# A nanobody at the N-terminal segment of a RidA protein

The surface covered by this nanobody lies mainly near the N-terminus of its target, a RidA family protein from Pseudomonadota. It runs from a strand through a loop into a short helical stretch, and takes in a second loop from much later in the chain.

Target sequence: MARTALILGKPLEITVPFSLGVTSSGRLLHTAGITARDAEGEVVGEGDMRAQVAQCFANLADILEHAATSFDKVVKFTIFTTDIDRFNRDTRDIRFPYFSGRPAATLVEVRRLVDPRMLVEIEAIVCLD

Starting nanobody: DVQLVESGGGSVQAGGSLRLSCAASGRGFSIALMAWFRQAPGKEREFVVAIKLSNGTTSYADSVKGRFTISVDNAKDTVYLQMNSLKPEDTAVYYCAALAVRIETDQALTYWGLGTQVTVSS

The predicted pose of the binder on its target:
């Protein structure tokens, strides 16, 4: 099997949208850290966590479409944010649809991203086979 | 999709017993984990008990250990919760939940029942 989300049988697994682990084999797409830049490279949605998260996933969708894969094939998301409370609380409705494959996930707060206007950066590892 | 239907809720005096059941239905899924959660008015939903269907491993919240017992009838895809020595603090809506894997895609999904009321009078 190319991709398998693990189920350990812990009660936590029922209440979260992610898997505690995912095994994968075959070709993997490793994205860059994706930020809320538009096609010209400008940061959009300054001060607006929801707008930036939406843009990050739109930019990821472009990459996945180009690679002929989909969000249900994501092995792992890693999410860096400058405001973890706003991210975690305020963006569930726009980010959870992209967790449809129950990928592994890491969410951490960082002091800053490369541009101080950036509130969030997302990278993904995606199974291609 | 998997549907979960709870039954067996009701009112009982403190010290009494109730038996809840949760019947799972659906095609193309393998149920990996079934659990009971409960929510009292004004409180967050809390874990009660879980059972891993592959090997029967159970996990109980400390507040119910020794009083509640989970069991499964694999032939009927039904999970039972025997609740003995009930206390007023056990009063809550009890929800059945399952983590199920779609056989075609290996995609794991969480399903929740609509809940059944348990009321324990002093």
């Amino acid at each position: 099997m190319a991709r398998t989300a693990l189920i350990l049988g812990k009660p936590l697994e029922i209440t979260v949208p992610f898997s505690l682990g995912v095994t994968s084999s075959g070709r993997l797409l490793h994205t860059a850290g994706i930020t809320a830049r538009d096609a010209e490279g400008e940061v959009v949605g300054e001060g607006d966590m929801r707008a930036q998260v939406a843009q990050c996933f739109a930019n990821l969708a472009d990459i996945l479409e180009h690679a002929a894969t989909s969000f249900d094939k994501v092995v792992k998301f890693t999410i860096f944010t400058t405001d973890i409370d706003r991210f975690n609380r305020d963006t569930r409705d726009i980010r959870f649809p992209y967790f449809s494959g129950r990928p592994a996930a890491t969410l951490v707060e960082v002091r800053r991203l490369v541009d101080p206007r950036m509130l969030v950066e997302i990278e993904a590892i995606v199974c291609l086979d | 999709d998997v549907q979960l239907v709870e039954s067996g809720g009701g009112s009982v005096q403190a010290g009494g017993s109730l038996r809840l059941s949760c019947a799972a239905s659906g095609r193309g899924f393998s149920i990996a984990l079934m659990a009971w959660f409960r929510q009292a008015p004004g409180k967050e939903r809390e874990f009660v008990v879980a059972i891993k269907l592959s090997n029967g491993t159970t996990s109980y919240a400390d507040s119910v250990k020794g009083r509640f017992t989970i069991s499964v009838d694999n032939a009927k895809d039904t999970v039972y919760l025997q609740m003995n020595s009930l206390k007023p603090e056990d009063t809550a809506v009890y929800y059945c939940a399952a983590l199920a894997v779609r056989i075609e895609t290996d995609q794991a999904l969480t399903y929740w029942g609509l809940g059944t009321q348990v009321t324990v009078s002093s």

All the structures and effects described here were computed, not measured. Each variant carried one swap in the binder and was compared with the running best, initially the starting nanobody. Residues are numbered sequentially along each chain, not by an antibody scheme.

## 1. L33N

Judged against the running best, the L33N variant's predicted hold on the target was looser. Leucine in CDR1 had rested against target G9 and I14, whereas asparagine yielded no reliable model of the complex. A polar amide probably made a poor substitute on this nonpolar patch.

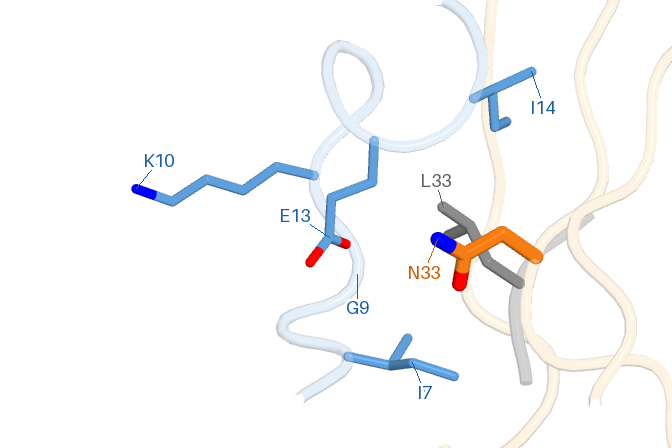
L33N beside target G9 and I14, with the old side chain gray, the new one orange and target residues blue. Each close-up shows one of several predicted models, with close polar atoms joined by dashes; the text counts only contacts that most of the models share.

## 2. T110I

Variant T110I was predicted to be affinity-preserving. In CDR3, threonine had touched target I14, and isoleucine reached both I14 and R102. The extra contact brought no evident benefit, so threonine stayed.

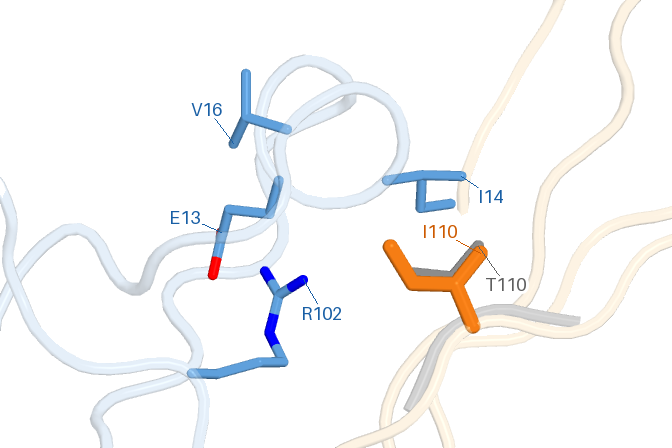
T110I with target I14 and R102.

## 3. L99G

Modelled binding to the target under L99G was impaired. This CDR3 leucine had lain against target I7 and R102, and without it the binder could not be placed with confidence. Glycine removes the side chain and frees the backbone, either of which could have unsettled the loop.

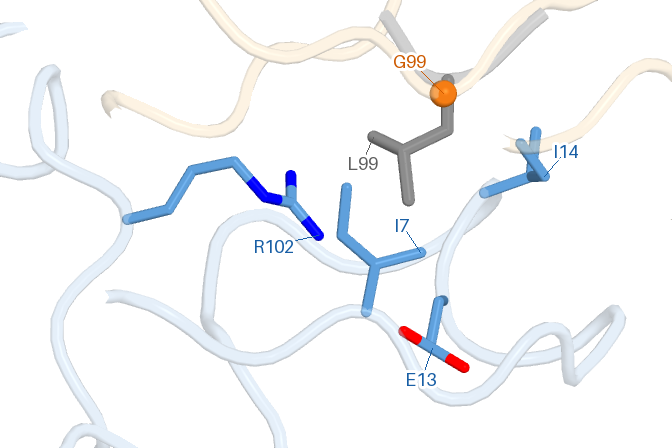
L99G with target I7 and R102.

## 4. A50S

It would seem that A50S left predicted affinity where it was. The CDR2 alanine had no consistent target contact, and serine only grazed target G9 and P11. A small hydroxyl was apparently tolerated there, but it was not adopted.

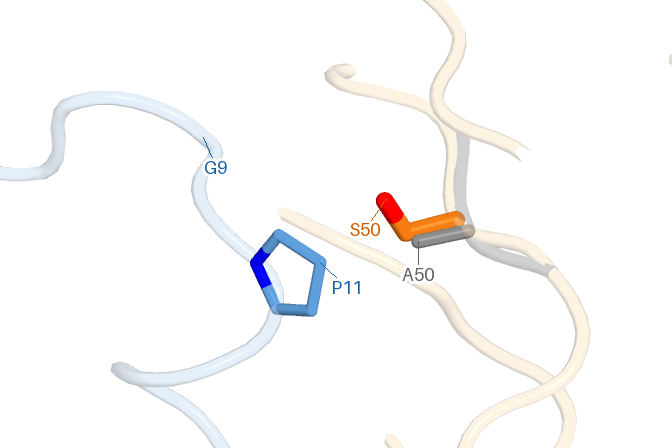
A50S with target G9 and P11.

## 5. L99W

L99W in the binder was expected to lower affinity. Leucine's contacts with target I7 and R102 gave way to an uncertain pose. Since both removing and enlarging the side chain had hurt, the site probably demanded a particular shape as well as hydrophobicity.

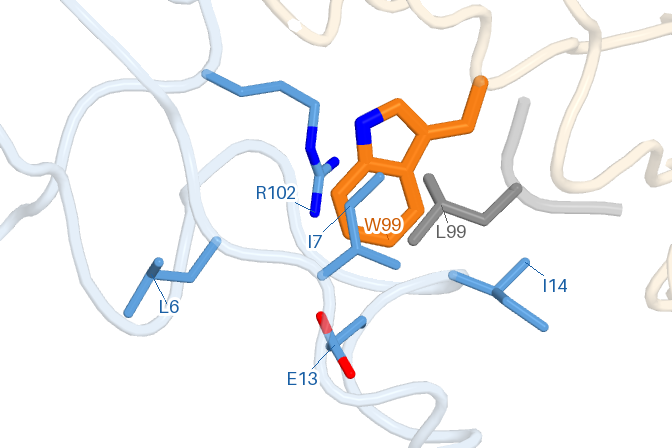
L99W with target I7, E13, I14 and R102.

## 6. S59I

The S59I variant's computed hold was neither firmer nor looser than that of the running best. Serine in CDR2 had brushed target P11, and isoleucine brushed G9, K10 and P11. These glancing contacts presumably buried too little surface to matter, and serine remained.

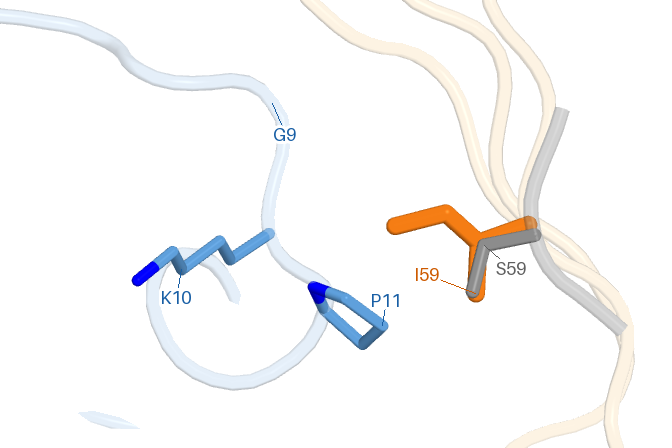
S59I with target G9, K10 and P11.

## 7. D106I

The prediction classed D106I as affinity-preserving. Aspartate in CDR3 had leaned on target M1, while isoleucine found no steady partner. Binder A97 also lost contact with target I14, and binder Q107 lost its hydrogen bond to the target S100 backbone. The contacts do not explain why these losses cost so little. The swap was set aside.

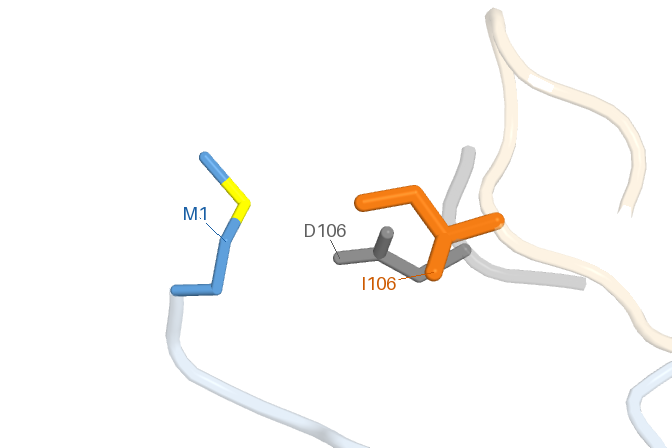
D106I with target M1.

## 8. T110G

Predicted binding under T110G was improved, and this variant became the running best. Glycine scarcely reached target I14, against which threonine had packed, but the surrounding interface shifted. Binder L99 gained target E13, binder A108 gained I7, and the framework's W112 gained T15. Meanwhile, binder F37, K52 and D106 lost their packing on target I14, L8 and M1, respectively.

The benefit may have come from CDR3 settling differently, although no single contact accounts for it.

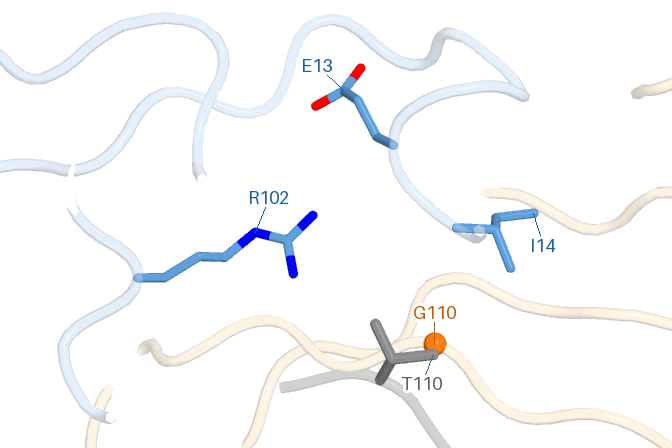
T110G with target E13, I14 and R102.

## 9. Q107L

Q107L appeared to leave predicted affinity lower. The CDR3 glutamine had formed a hydrogen bond with the backbone of target S100, and leucine gave no dependable pose. Leucine's side chain cannot make such a bond, which may have mattered in this design, though the bond had disappeared harmlessly under D106I.

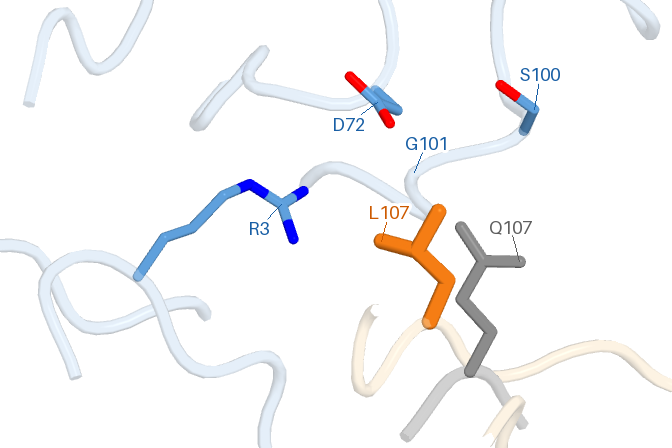
Q107L with target S100 and G101.

## 10. A108P

A108P was expected to leave affinity intact. Alanine in CDR3 had touched target I7, and the proline ring spread across A5, I7 and R102. Binder F37 picked up target P11, and binder D106 regained M1. The broader contact gave no clear advantage, so alanine was retained.

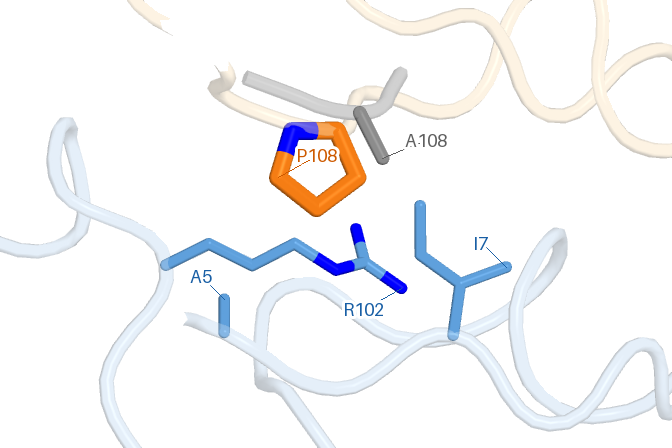
A108P with target A5, I7 and R102.

## 11. I103L

Against the running best, I103L made the modelled hold neither firmer nor looser. Neither side chain at this CDR3 position touched the target consistently, so exchanging the isomers probably altered little. Isoleucine stayed.

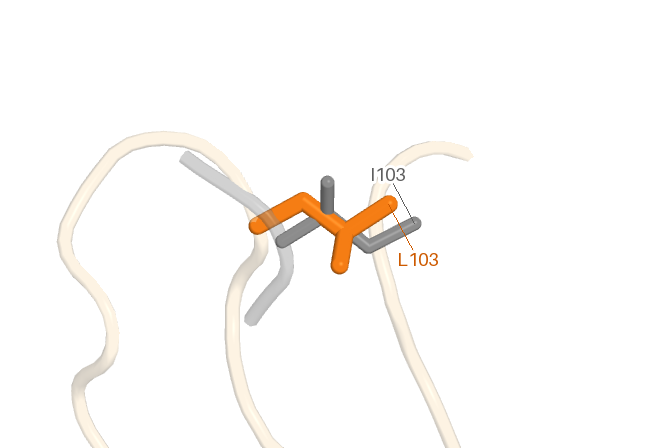
I103L, with no target residue close enough to be drawn.

## 12. G110V

Variant G110V was computed to be affinity-preserving. Valine packed against target I14, which glycine had only skimmed. Binder F37 and D106 recovered target I14 and M1, while binder W112 lost T15. Glycine was kept, but valine's similar showing argued against a simple need for empty space at this position.

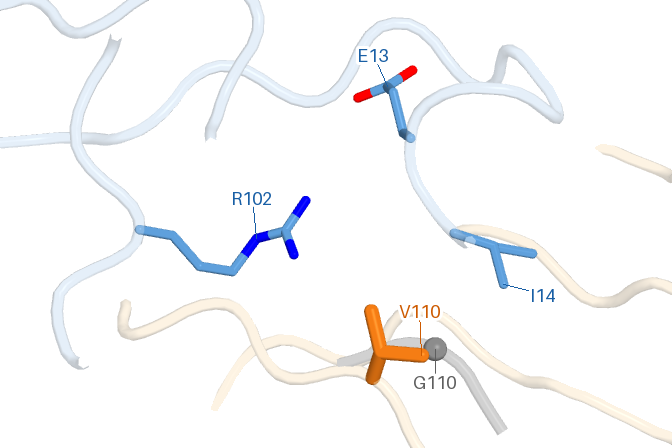
G110V with target E13, I14 and R102.

## 13. A32E

Under A32E, predicted binding was impaired. The CDR1 alanine had made only faint contact with target I7, whereas glutamate pressed against it. Setting a carboxylate beside a hydrocarbon side chain may have cost more in lost hydration than the closer packing returned.

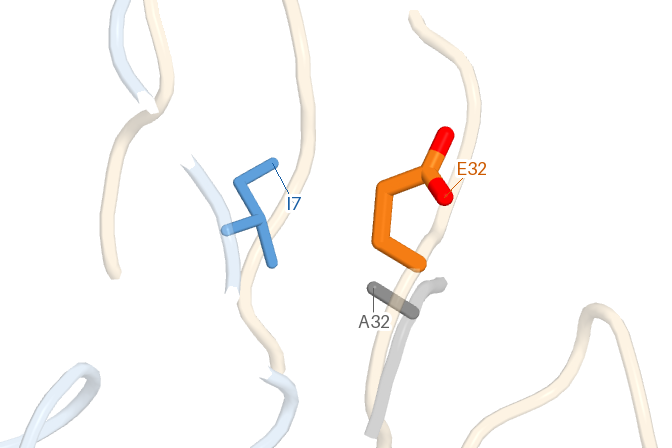
A32E with target I7.

## 14. L109Y

It would seem that L109Y left predicted affinity higher, and it was carried forward. Leucine in CDR3 had lacked a steady target contact, but tyrosine formed a hydrogen bond with the backbone of target S100. Binder Q107 gave up its own bond to S100 and packed against target G101, while binder V101 gained target I7. With its long reach and terminal hydroxyl, tyrosine was plausibly the better partner for that backbone.

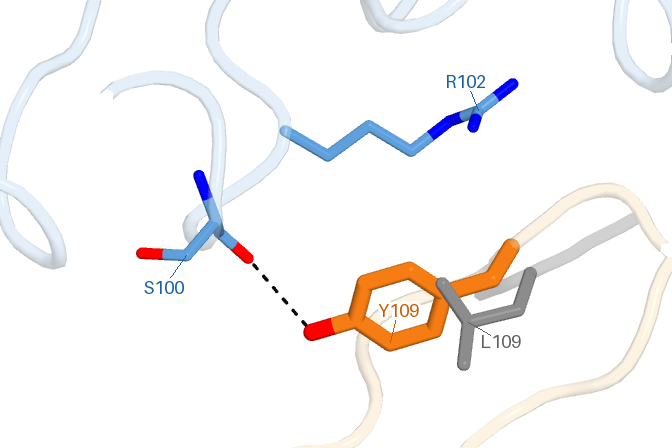
L109Y with target S100 and R102.

## 15. Q107L

Q107L, now alongside Y109, was expected to raise affinity, and it joined the running best. Glutamine and leucine both lay against target G101. With tyrosine supplying the bond to target S100, position 107 seemingly no longer needed a polar group and was better served by a nonpolar one. The same swap had hurt in variant 9, and L109Y was the only difference between the two backgrounds.

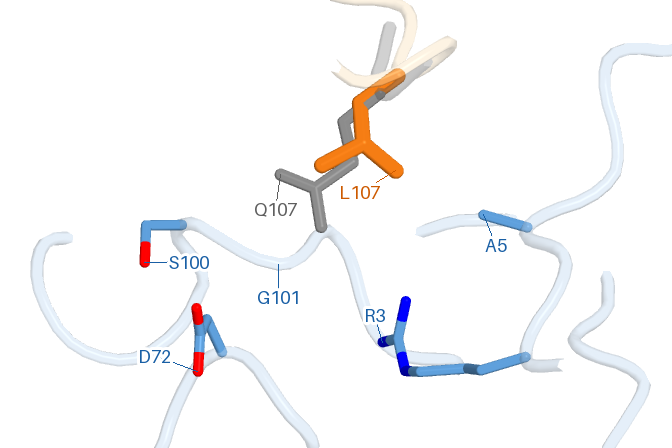
Q107L with target A5, S100 and G101.

## 16. A108P

Judged against the running best, A108P gave a firmer predicted hold and was adopted. Alanine had touched target I7 and made a backbone hydrogen bond to target R102. Proline preserved that bond and packed against A5, I7 and R102, although binder L33 lost target P11 and binder V101 lost I7.

The swap had been neutral in variant 10. Its rigid ring may now have steadied a loop conformation favored by L107 and Y109, whose separate parts in this effect were not tested.

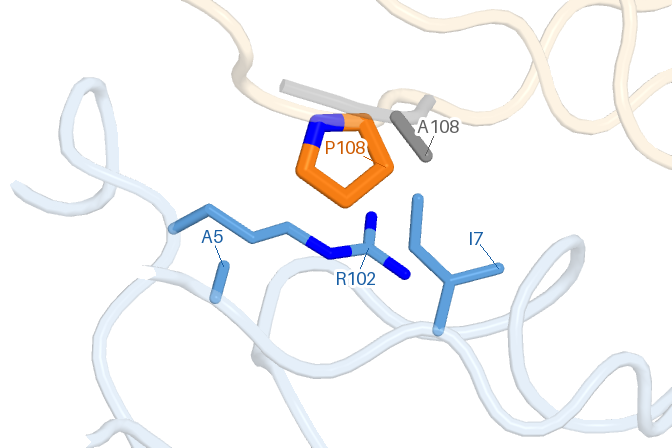
A108P with target A5, I7 and R102.

## 17. L33E

Variant L33E was predicted to be strongly affinity-lowering. Leucine had still covered target G9 and I14, and glutamate left the pose unresolved. As with asparagine, the likely problem was a polar group on a nonpolar patch, here with the added cost of burying a charge.

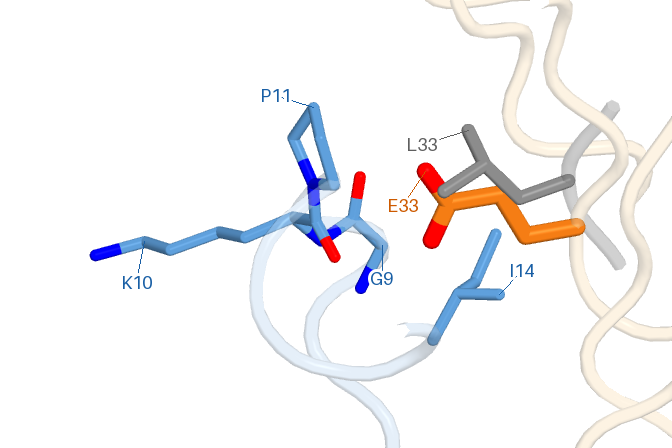
L33E with target G9, P11 and I14.

## 18. L99I

Modelled binding under L99I was severely impaired. Isoleucine kept leucine's contacts with target E13 and I14 and added I7. Binder A32 and F37 gained target I7 and I14, respectively, and binder K52 formed a hydrogen bond to the I7 backbone. However, binder L107 lost target G101, and binder P108 lost both its contact with I7 and its backbone bond to R102.

Moving the side chain's branch nearer the backbone may have displaced the rest of CDR3, at a cost that the new contacts did not repay.

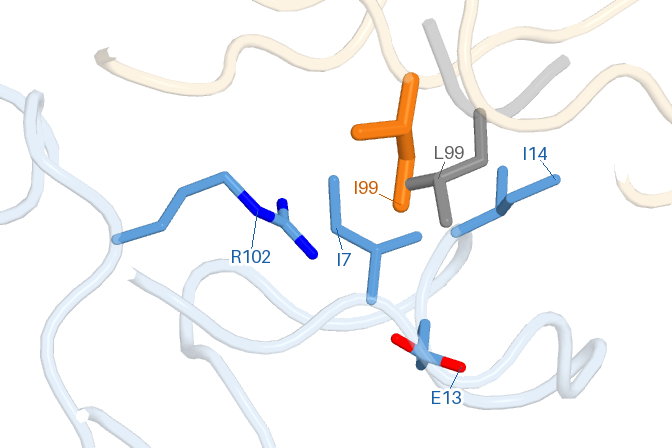
L99I with target I7, E13, I14 and R102.

## What the predictions favor

The best design overall was variant 16, combining T110G, L109Y, Q107L and A108P. Its interface was modelled with confidence, and its predicted binding was far better than that of the starting nanobody.

Final nanobody: DVQLVESGGGSVQAGGSLRLSCAASGRGFSIALMAWFRQAPGKEREFVVAIKLSNGTTSYADSVKGRFTISVDNAKDTVYLQMNSLKPEDTAVYYCAALAVRIETDLPYGYWGLGTQVTVSS

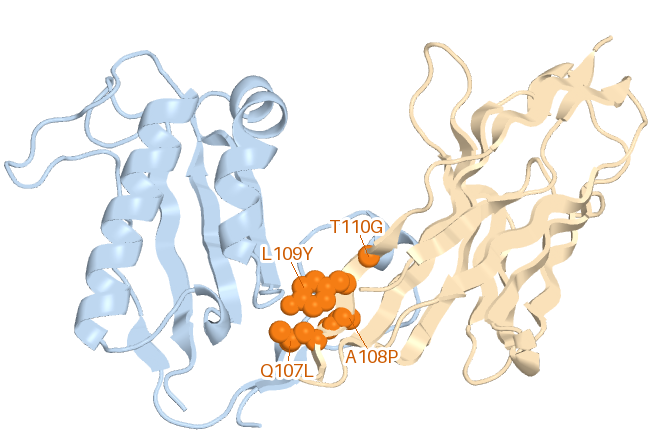
The whole final complex, with the target pale blue, the binder pale orange and side chains that differ from the start shown as orange spheres.

The predictions favored a largely nonpolar cover for the target's N-terminal segment. Binder L33, A97, L99 and W112 gathered around target I14, the framework's F37 and F47 met P11, and K52 hydrogen-bonded to the L8 backbone. Of these positions, only 33 and 99 were varied, and both preferred leucine to every alternative tried.

At the target's S100–R102 loop, the favored arrangement was a tyrosine at binder position 109 bonded to the S100 backbone, a leucine at 107 against G101, and a proline at 108 spanning A5, I7 and R102. The leucine and proline helped only in designs that already carried the tyrosine. Glycine served at 110, with valine about as good, while the swaps at 50, 59, 103 and 106 made little difference.

The models argued against polar or charged side chains at binder position 33, glutamate at 32, changes of size or branching at 99, and leucine at 107 without another partner for target S100. Added contact alone was a poor guide to what this surface favored.